The binder, an antibody Fv, covers a patch of β-strands and adjoining loops on beta-L-arabinobiosidase (hypBA2) from Bifidobacterium longum subsp. longum. The surface is largely polar and includes both acidic and basic side chains. Every structure and binding outcome described here comes from computation, not from experiment.

Target sequence: TNVDSASKSTTNVAKDADVTGTTYAEKDTNYPAKNAVDGKTVMESFWGTKGSENKTDTLNIKFKDGKQKIDDIRLYFYQSSSSQTISGYAEPANYKLEYQKDDGTWAPIADQVRTPNYAGANYNRIQFTPVETTTIRVTFTPQAGMAVGVKEIEAYNT

Starting design: VH: QVQLVQSGAEVKKPGASVKVSCKAFGYTFTSYFLHWVRQAPGQGLEWVGWIQPNSGNTNYAQKFQGRVTMTRDTSISTAYMELSRLRSDDTAVYYCARIWQMYEAFDIWGQGTMVTVSS VL: DIQMTQSPSSVSASVGDRVTIACRASESISGSLNWYQQRPGKAPQLLIYAASRLQSGVPSRFSGSGSGTDFTLTINSLQPEDFATYYCQQSWYYPYTFGGGTKLEIK

Predicted starting complex, target first:
């Protein structure tokens, strides 16, 4: 049956994605948007919005292998602490997930289950009704007085 | 049953302060932001701000900055909103509301607390 | 701040009528638009989220549509319990703002 042959994958299809279209290209070359898709989740390799005057900033992720079926996104935030040398970062107050439809328009990803419910300081898993798309984007609303650092965004078909 | 239960009606004079409480039942209090929204008699809804119960972090609408303080006591699953230097146009029903994070929609509302400011 | 303009401010209608309520945002809010129903003396209740999704328990005679700046709530075949005030709300960024409300009254 075709249901039993449907692939489940441990492949992160967002790795090395084209991040063109991301708002606020980091003015400091240390925190560019490509750091969010380089496969590193535990280091100071992150896309950082410190210095942005935008009310929100959007990370744009175009999959390098074209159209993918996905149902699982993982977001890893950078959070500044007393033991860190890079200050001014905290998890966002909220984030919004969208996918690009075949006609080029954007739609929200529906029926999300978020773990944790609001943005956690590091790891966040978002499961949803599968979509087929070439491109996702995530729009972040920062906490007051803070910037958003995204260590990694991953996408899977689980 | 998931619900938010607020403290009773208050009558205050101009210049005073009021503190409204909101107790959560039936869900994990620290897993959701709690927002405050007010409604003047016969008028629409106005967002006041939110508190993140886990951290105590807050965000206030600019109109209320400097006059509102939101706090919580996680041991009793209760949030508080205090509004100072009251004036007659603060007369309103004050609601606490839980946010459904992914849609930023208010899915659970308290019953409201009427605050009347009159000389 | 994002201003939400709601029209009409009131409408008189009969049971069985079809009613359409409009909500316009002063700038694009994508699909971040929610609708609430408020009966007299009661707290608002979530009706529609994400512009077009019905909250659990909401009858199918309610529908929402729109994206960007222009949104509508439609009630097909009004029932006696639908006479209430309706508010739209944007959740794109803070402060969250509401439309001025539409009071739906029995003709």
């Amino acid at each position: 049956t075709n249901v039993d042959s449907a692939s489940k994958s441990t492949t992160n299809v967002a790795k090395d994605a084209d991040v063109t279209g991301t708002t606020y290209a980091e003015k400091d070359t240390n925190y560019p948007a490509k750091n969010a898709v380089d496969g590193k989740t535990v280091m100071e390799s992150f896309w950082g919005t410190k210095g942005s005057e935008n009310k929100t900033d959007t990370l744009n992720i175009k999959f390098k292998d074209g159209k993918q079926k996905i149902d699982d996104i993982r977001l890893y935030f950078y959070q500044s602490s007393s033991s860190q040398t890079i200050s001014g970062y905290a998890e966002p107050a909220n984030y919004k997930l969208e996918y690009q439809k075949d006609d080029g328009t954007w739609a929200p990803i529906a029926d999300q289950v978020r773990t944790p419910n609001y943005a956690g300081a590091n790891y966040n898993r978002i499961q949803f009704t599968p979509v087929e798309t070439t491109t996702i984007r995530v729009t972040f609303t920062p906490q007051a007085g803070m910037a958003v650092g995204v260590k990694e965004i991953e996408a899977y078909n689980t | 049953q998931v619900q938010l239960v607020q403290s009773g009606a208050e009558v205050k004079k101009p210049g005073a302060s009021v503190k409204v409480s909101c107790k959560a039942f039936g869900y994990t209090f620290t897993s959701y932001f709690l927002h405050w929204v007010r409604q003047a008699p016969g008028q629409g809804l106005e967002w006041v701000g939110w508190i993140q119960p886990n951290s105590g972090n807050t965000n206030y609408a600019q109109k209320f900055q400097g006059r509102v303080t939101m706090t919580r006591d996680t041991s009793i699953s209760t949030a508080y909103m205090e509004l100072s230097r009251l004036r007659s146009d603060d007369t309103a029903v004050y609601y606490c509301a839980r946010i459904w994070q992914m849609y930023e929609a208010f899915d659970i509302w308290g019953q409201g607390t009427m605050v009347t400011v009159s000389s | 701040d994002i201003q939400m303009t709601q029209s009409p401010s009131s409408v008189s209608a009969s049971v069985g009528d079809r009613v359409t309520i409009a909500c316009r945002a002063s700038e694009s809010i994508s699909g971040s638009l929610n609708w609430y129903q408020q009966r007299p003396g009661k707290a608002p209740q979530l009706l529609i989220y994400a512009a077009s999704r019905l909250q659990s328990g909401v009858p199918s005679r309610f529908s929402g549509s729109g994206s960007g700046t222009d949104f509508t709530l439609t009630i097909n075949s009004l029932q006696p319990e639908d006479f209430a005030t309706y508010y739209c709300q944007q959740s794109w960024y803070y402060p969250y703002t509401f439309g001025g409300g539409t009071k739906l009254e029995i003709k």

Binder residues carry the prefix H: for the heavy chain or L: for the light chain, and target residues have none. Numbering is sequential along each chain shown and follows no antibody scheme.

In the starting design, CDR-H1 and CDR-H2 meet the target loop bearing Asn117 and Tyr118. CDR-H3 reaches from Asn94 and Lys96 on a strand to the loop at Asp111 and Gln112, and the light chain lies over Lys96, Glu98, Thr139 and Thr141. Each variant is ranked against its parent, the best design up to that point.

With L:Gly31Asn, in CDR-L1, predicted affinity falls. The glycine has no steady contact with the target, and the asparagine variant cannot be placed on it reliably. The amide may be too bulky for this spot, but no contact shows the cause. The parent keeps its glycine.

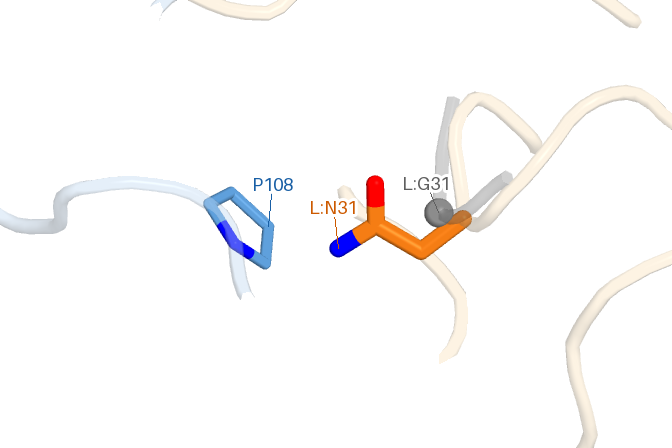
L:Gly31Asn near target Pro108, with the old residue in gray, the new one in orange and target residues in blue. In every panel, a dashed line is a polar contact in that particular model; the text follows the consensus of the predictions, so the two can differ.

H:Ser31Lys, in CDR-H1, probably lowers predicted affinity and is not kept. Either residue hydrogen-bonds to target Asn117 through its backbone, so the long, charged side chain adds no contact. Elsewhere, H:Gln101 loses a hydrogen bond to Asn94, which may account for the likely decline.

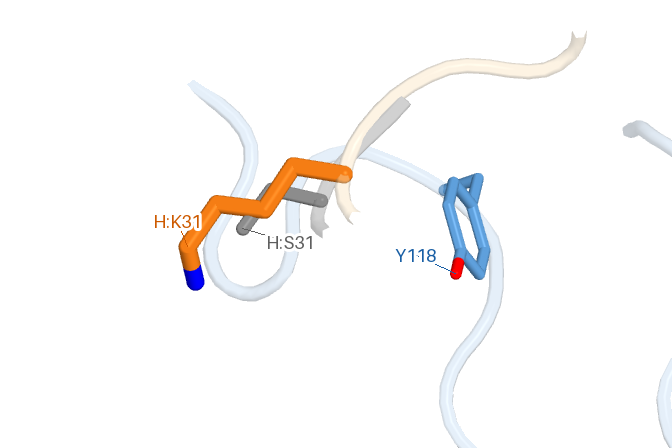
H:Ser31Lys beside target Tyr118.

L:Gly31Ser raises predicted affinity, and this variant becomes the parent. Serine rests against target Pro108, where glycine offers no lasting contact. Taken with the asparagine result, this suggests room for a small side chain and little more.

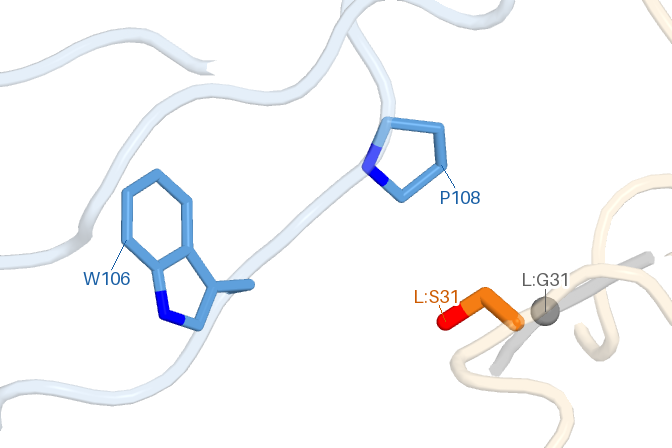
L:Gly31Ser with target Trp106 and Pro108.

Predicted affinity falls with the CDR-H3 swap H:Tyr103Gln, so the tyrosine stays. It hydrogen-bonds to the backbone of target Asp111, a residue that glutamine only grazes, probably for lack of reach. H:Gln101 also loses its packing and backbone hydrogen bond with Asn94, and H:Glu104 its salt bridge to Lys96. A new hydrogen bond from L:Tyr94 to Asn94 apparently does not compensate.

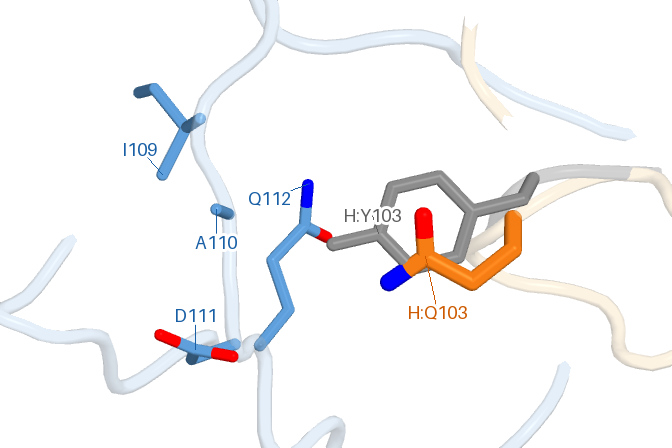
H:Tyr103Gln and the target loop from Ile109 to Gln112.

H:Phe33Leu, in CDR-H1, brings a steep fall in predicted affinity and is dropped. Phenylalanine lies against target Tyr118, whereas the leucine variant has no dependable binding position. Both side chains are hydrophobic, so the flat aromatic face is probably what suits the tyrosine ring.

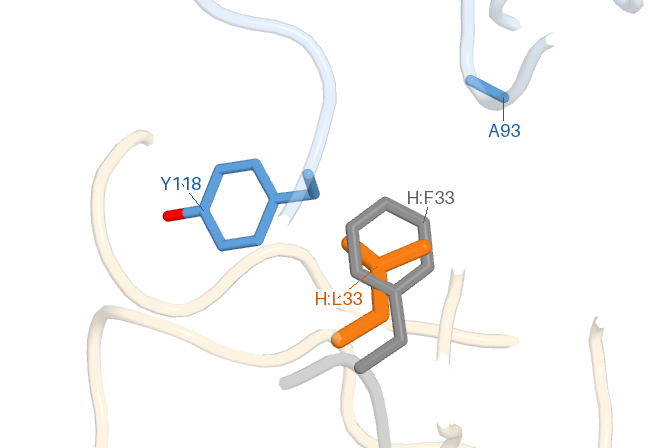
H:Phe33Leu with target Ala93 and Tyr118.

For H:Gln52His + H:Gln101His, in CDR-H2 and CDR-H3, predicted affinity rises, and both swaps pass into the parent. H:His52 sits against target Tyr118, as the glutamine does. H:Gln101 hydrogen-bonds to Asn94 and the Ala93 backbone while touching Asn94 and Tyr118; H:His101 instead nestles against Asn117 and Tyr118.

Nearby, H:Asn59 gains a hydrogen bond to the Ala144 backbone, and L:Tyr94 gains contact with Ala93 and a hydrogen bond to Asn94. H:Glu104 loses its hydrogen bond to Asn94 and its salt bridge to Lys96. Imidazole rings plausibly fit around Tyr118 better than flexible amides, but neither swap can be credited alone.

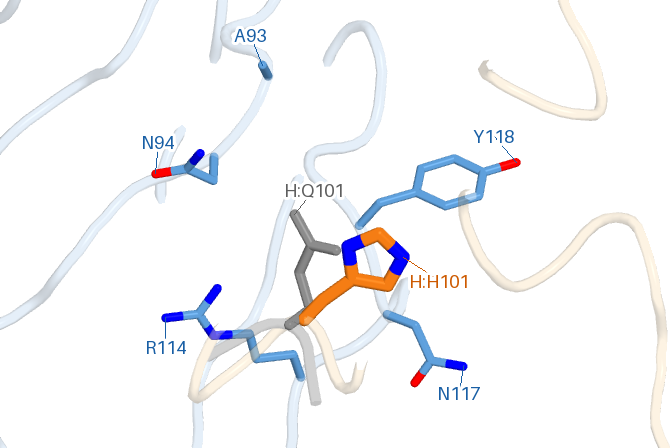
H:Gln101His among target Ala93, Asn94, Arg114, Asn117 and Tyr118.

For H:His52Gln + L:Ser91Glu, predicted affinity falls sharply, and neither swap is kept. In the parent, H:His52 touches target Tyr118 and the backbone of L:Ser91, in CDR-L3, hydrogen-bonds to Lys96. The variant yields no trustworthy complex. Earlier parents accommodate H:Gln52, which casts suspicion on the larger, charged glutamate, although the two effects are not separated.

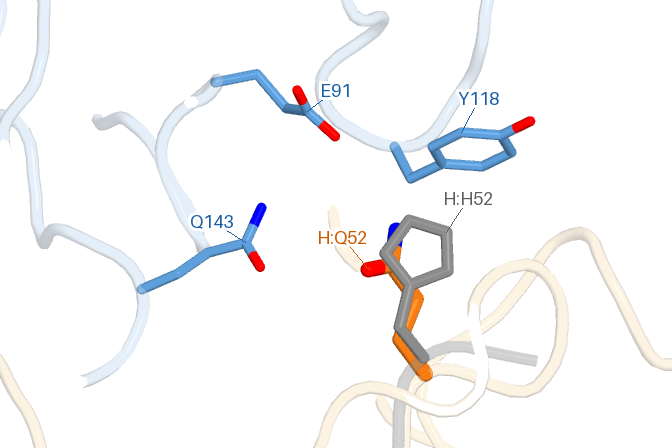
H:His52Gln with target Glu91, Tyr118 and Gln143.

H:His101Asp causes a large fall in predicted affinity, leaving the parent unchanged. Histidine lies against target Asn117 and Tyr118, while with aspartate the placement of the binder is uncertain. Glutamine and histidine both fit here, so a short, negatively charged group seems poorly suited to a site beside the tyrosine ring.

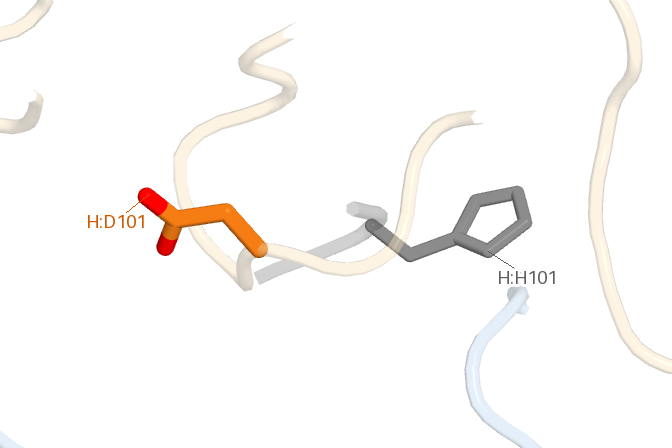
H:His101Asp, with the parent laid onto the variant's pose and no target residue drawn.

H:Met102Thr, in CDR-H3, leaves predicted affinity about level, and methionine stays. Methionine touches target Gln112 and Arg114, but threonine only Gln112. The H:His101 backbone and H:Glu104 gain hydrogen bonds to Asn94, and the salt bridge to Lys96 returns. Meanwhile, L:Ser31 parts from Pro108, and L:Tyr94 from Ala93 and Asn94. These gains and losses may cancel.

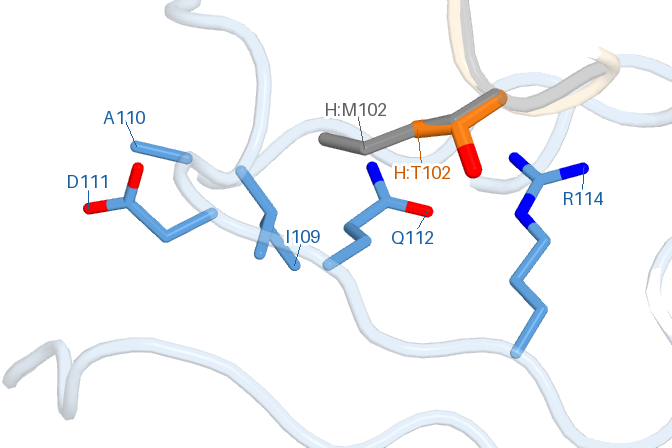
H:Met102Thr beside target Ile109 to Gln112 and Arg114.

With L:Tyr94Leu, in CDR-L3, predicted affinity falls and the swap is set aside. Tyrosine spans target Ala93 and Thr141 and hydrogen-bonds to Asn94; leucine, lacking the ring and hydroxyl, keeps only Thr141. H:Met102 also leaves Arg114, and L:Tyr96 loses a hydrogen bond to Asn94. H:His101 and H:Glu104 gain the same polar contacts as in the threonine variant, seemingly too little to offset these losses.

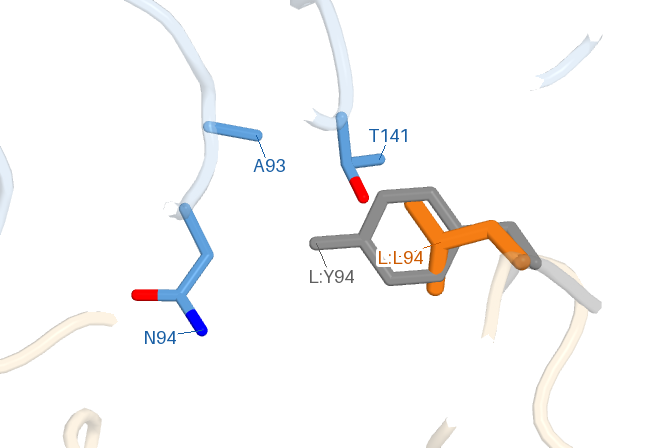
L:Tyr94Leu with target Ala93, Asn94 and Thr141.

Predicted affinity rises with H:Met102Ala, which gives the new parent. Despite its size, alanine retains methionine's contacts with target Gln112 and Arg114. H:Tyr103 adds hydrogen bonds to the backbones of Ile109 and Gln112, and the H:His101 backbone bonds to Asn94. Hydrogen bonds are lost from H:Asn59 to Ala144 and from L:Tyr94 and L:Tyr96 to Asn94. A methyl group may let CDR-H3 settle more closely than either long methionine or branched threonine allows.

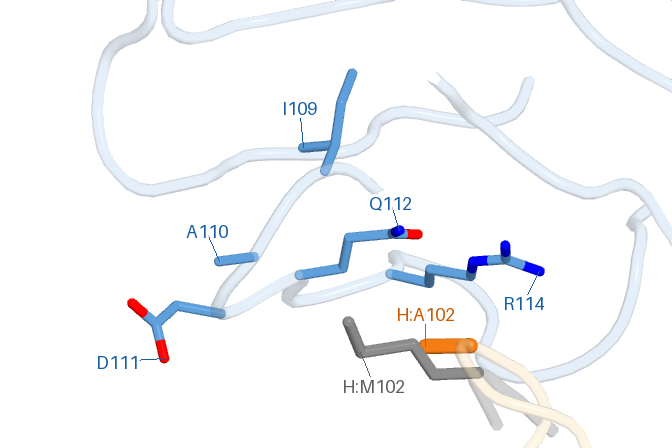
H:Met102Ala beside target Ile109 to Gln112 and Arg114.

H:Glu104Gln, in CDR-H3, sends predicted affinity far down and is discarded. In this parent, glutamate touches and hydrogen-bonds to target Asn94 and forms a salt bridge with Lys96. The glutamine variant finds no convincing fit. Because the two side chains are nearly the same shape, the missing charge is the likely cause, even though the salt bridge is not present in every well-ranked model.

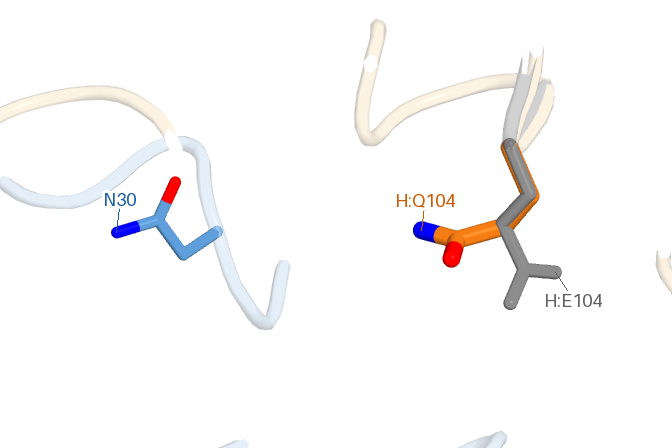
H:Glu104Gln near target Asn30, with the parent laid onto the variant's pose.

L:Ser32Asn, in CDR-L1, makes little difference to predicted affinity and is not carried forward. Serine only brushes target Lys96, whereas the larger asparagine rests against it. L:Tyr93 picks up Thr141 while L:Trp92 loses Thr139, so packing appears to be redistributed without net benefit.

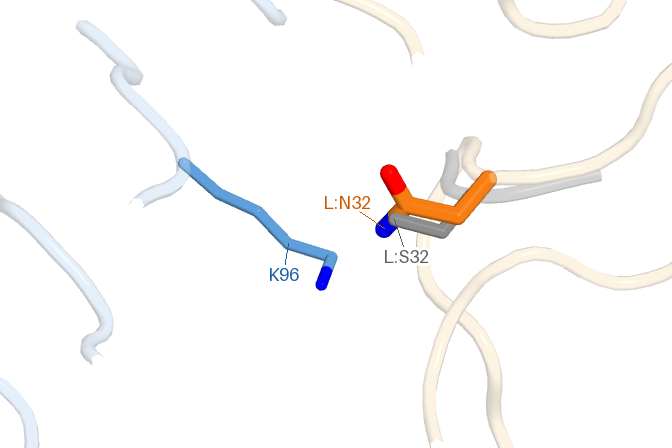
L:Ser32Asn beside target Lys96.

With L:Arg53Tyr, in CDR-L2, predicted affinity holds roughly steady, and the parent keeps arginine. A salt bridge to target Asp111 gives way to packing against Ala110. L:Tyr94 and L:Tyr96 regain hydrogen bonds to Asn94, while H:His101 and H:Glu104 lose theirs and the salt bridge to Lys96 opens. The position seems to accept either a charged or an aromatic contact.

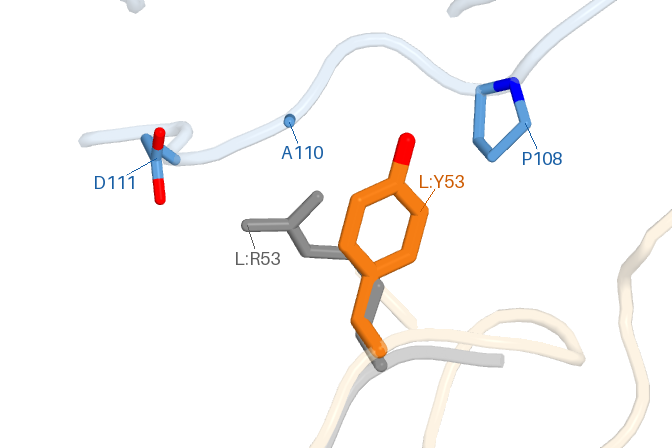
L:Arg53Tyr with target Pro108, Ala110 and Asp111.

The top-ranked design carries L:Gly31Ser + H:Gln52His + H:Gln101His + H:Met102Ala. Its predicted affinity is far above that of the starting design, and its interface is modelled with confidence.

Final design: VH: QVQLVQSGAEVKKPGASVKVSCKAFGYTFTSYFLHWVRQAPGQGLEWVGWIHPNSGNTNYAQKFQGRVTMTRDTSISTAYMELSRLRSDDTAVYYCARIWHAYEAFDIWGQGTMVTVSS VL: DIQMTQSPSSVSASVGDRVTIACRASESISSSLNWYQQRPGKAPQLLIYAASRLQSGVPSRFSGSGSGTDFTLTINSLQPEDFATYYCQQSWYYPYTFGGGTKLEIK

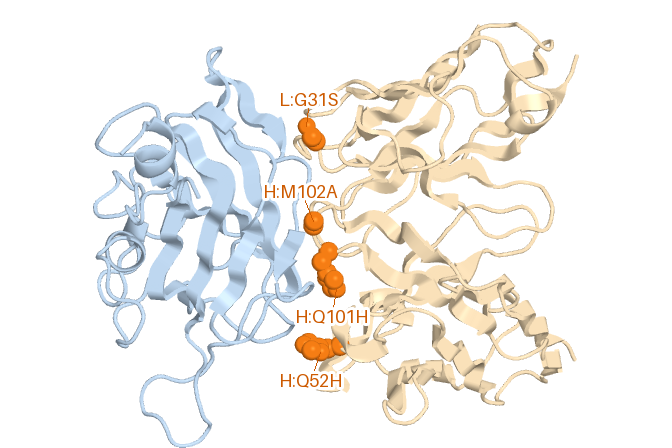
The whole final complex, with the target in pale blue, the binder in pale orange and the side chains that differ from the start as orange spheres.

Against this target, the predictions favor rings around Tyr118: phenylalanine at H:33 and, judged as a pair, histidines at H:52 and H:101. In the rest of CDR-H3, they favor a small alanine at H:102 against Gln112 and Arg114, a tyrosine at H:103 that reaches the target backbone around Asp111, and a negatively charged glutamate at H:104 facing Asn94 and Lys96. On the light chain, they favor a small serine at L:31 against Pro108 and a tyrosine at L:94 across Ala93 and Thr141, with the backbones of L:Ser91 and L:Trp92 holding Lys96. L:32 and L:53 tolerate the alternatives tried.

The swaps to avoid most, by predicted affinity, are leucine at H:33, aspartate at H:101, neutral glutamine at H:104, and glutamate at L:91 combined with glutamine at H:52. The predictions also disfavor glutamine at H:103, leucine at L:94, asparagine at L:31 and probably lysine at H:31.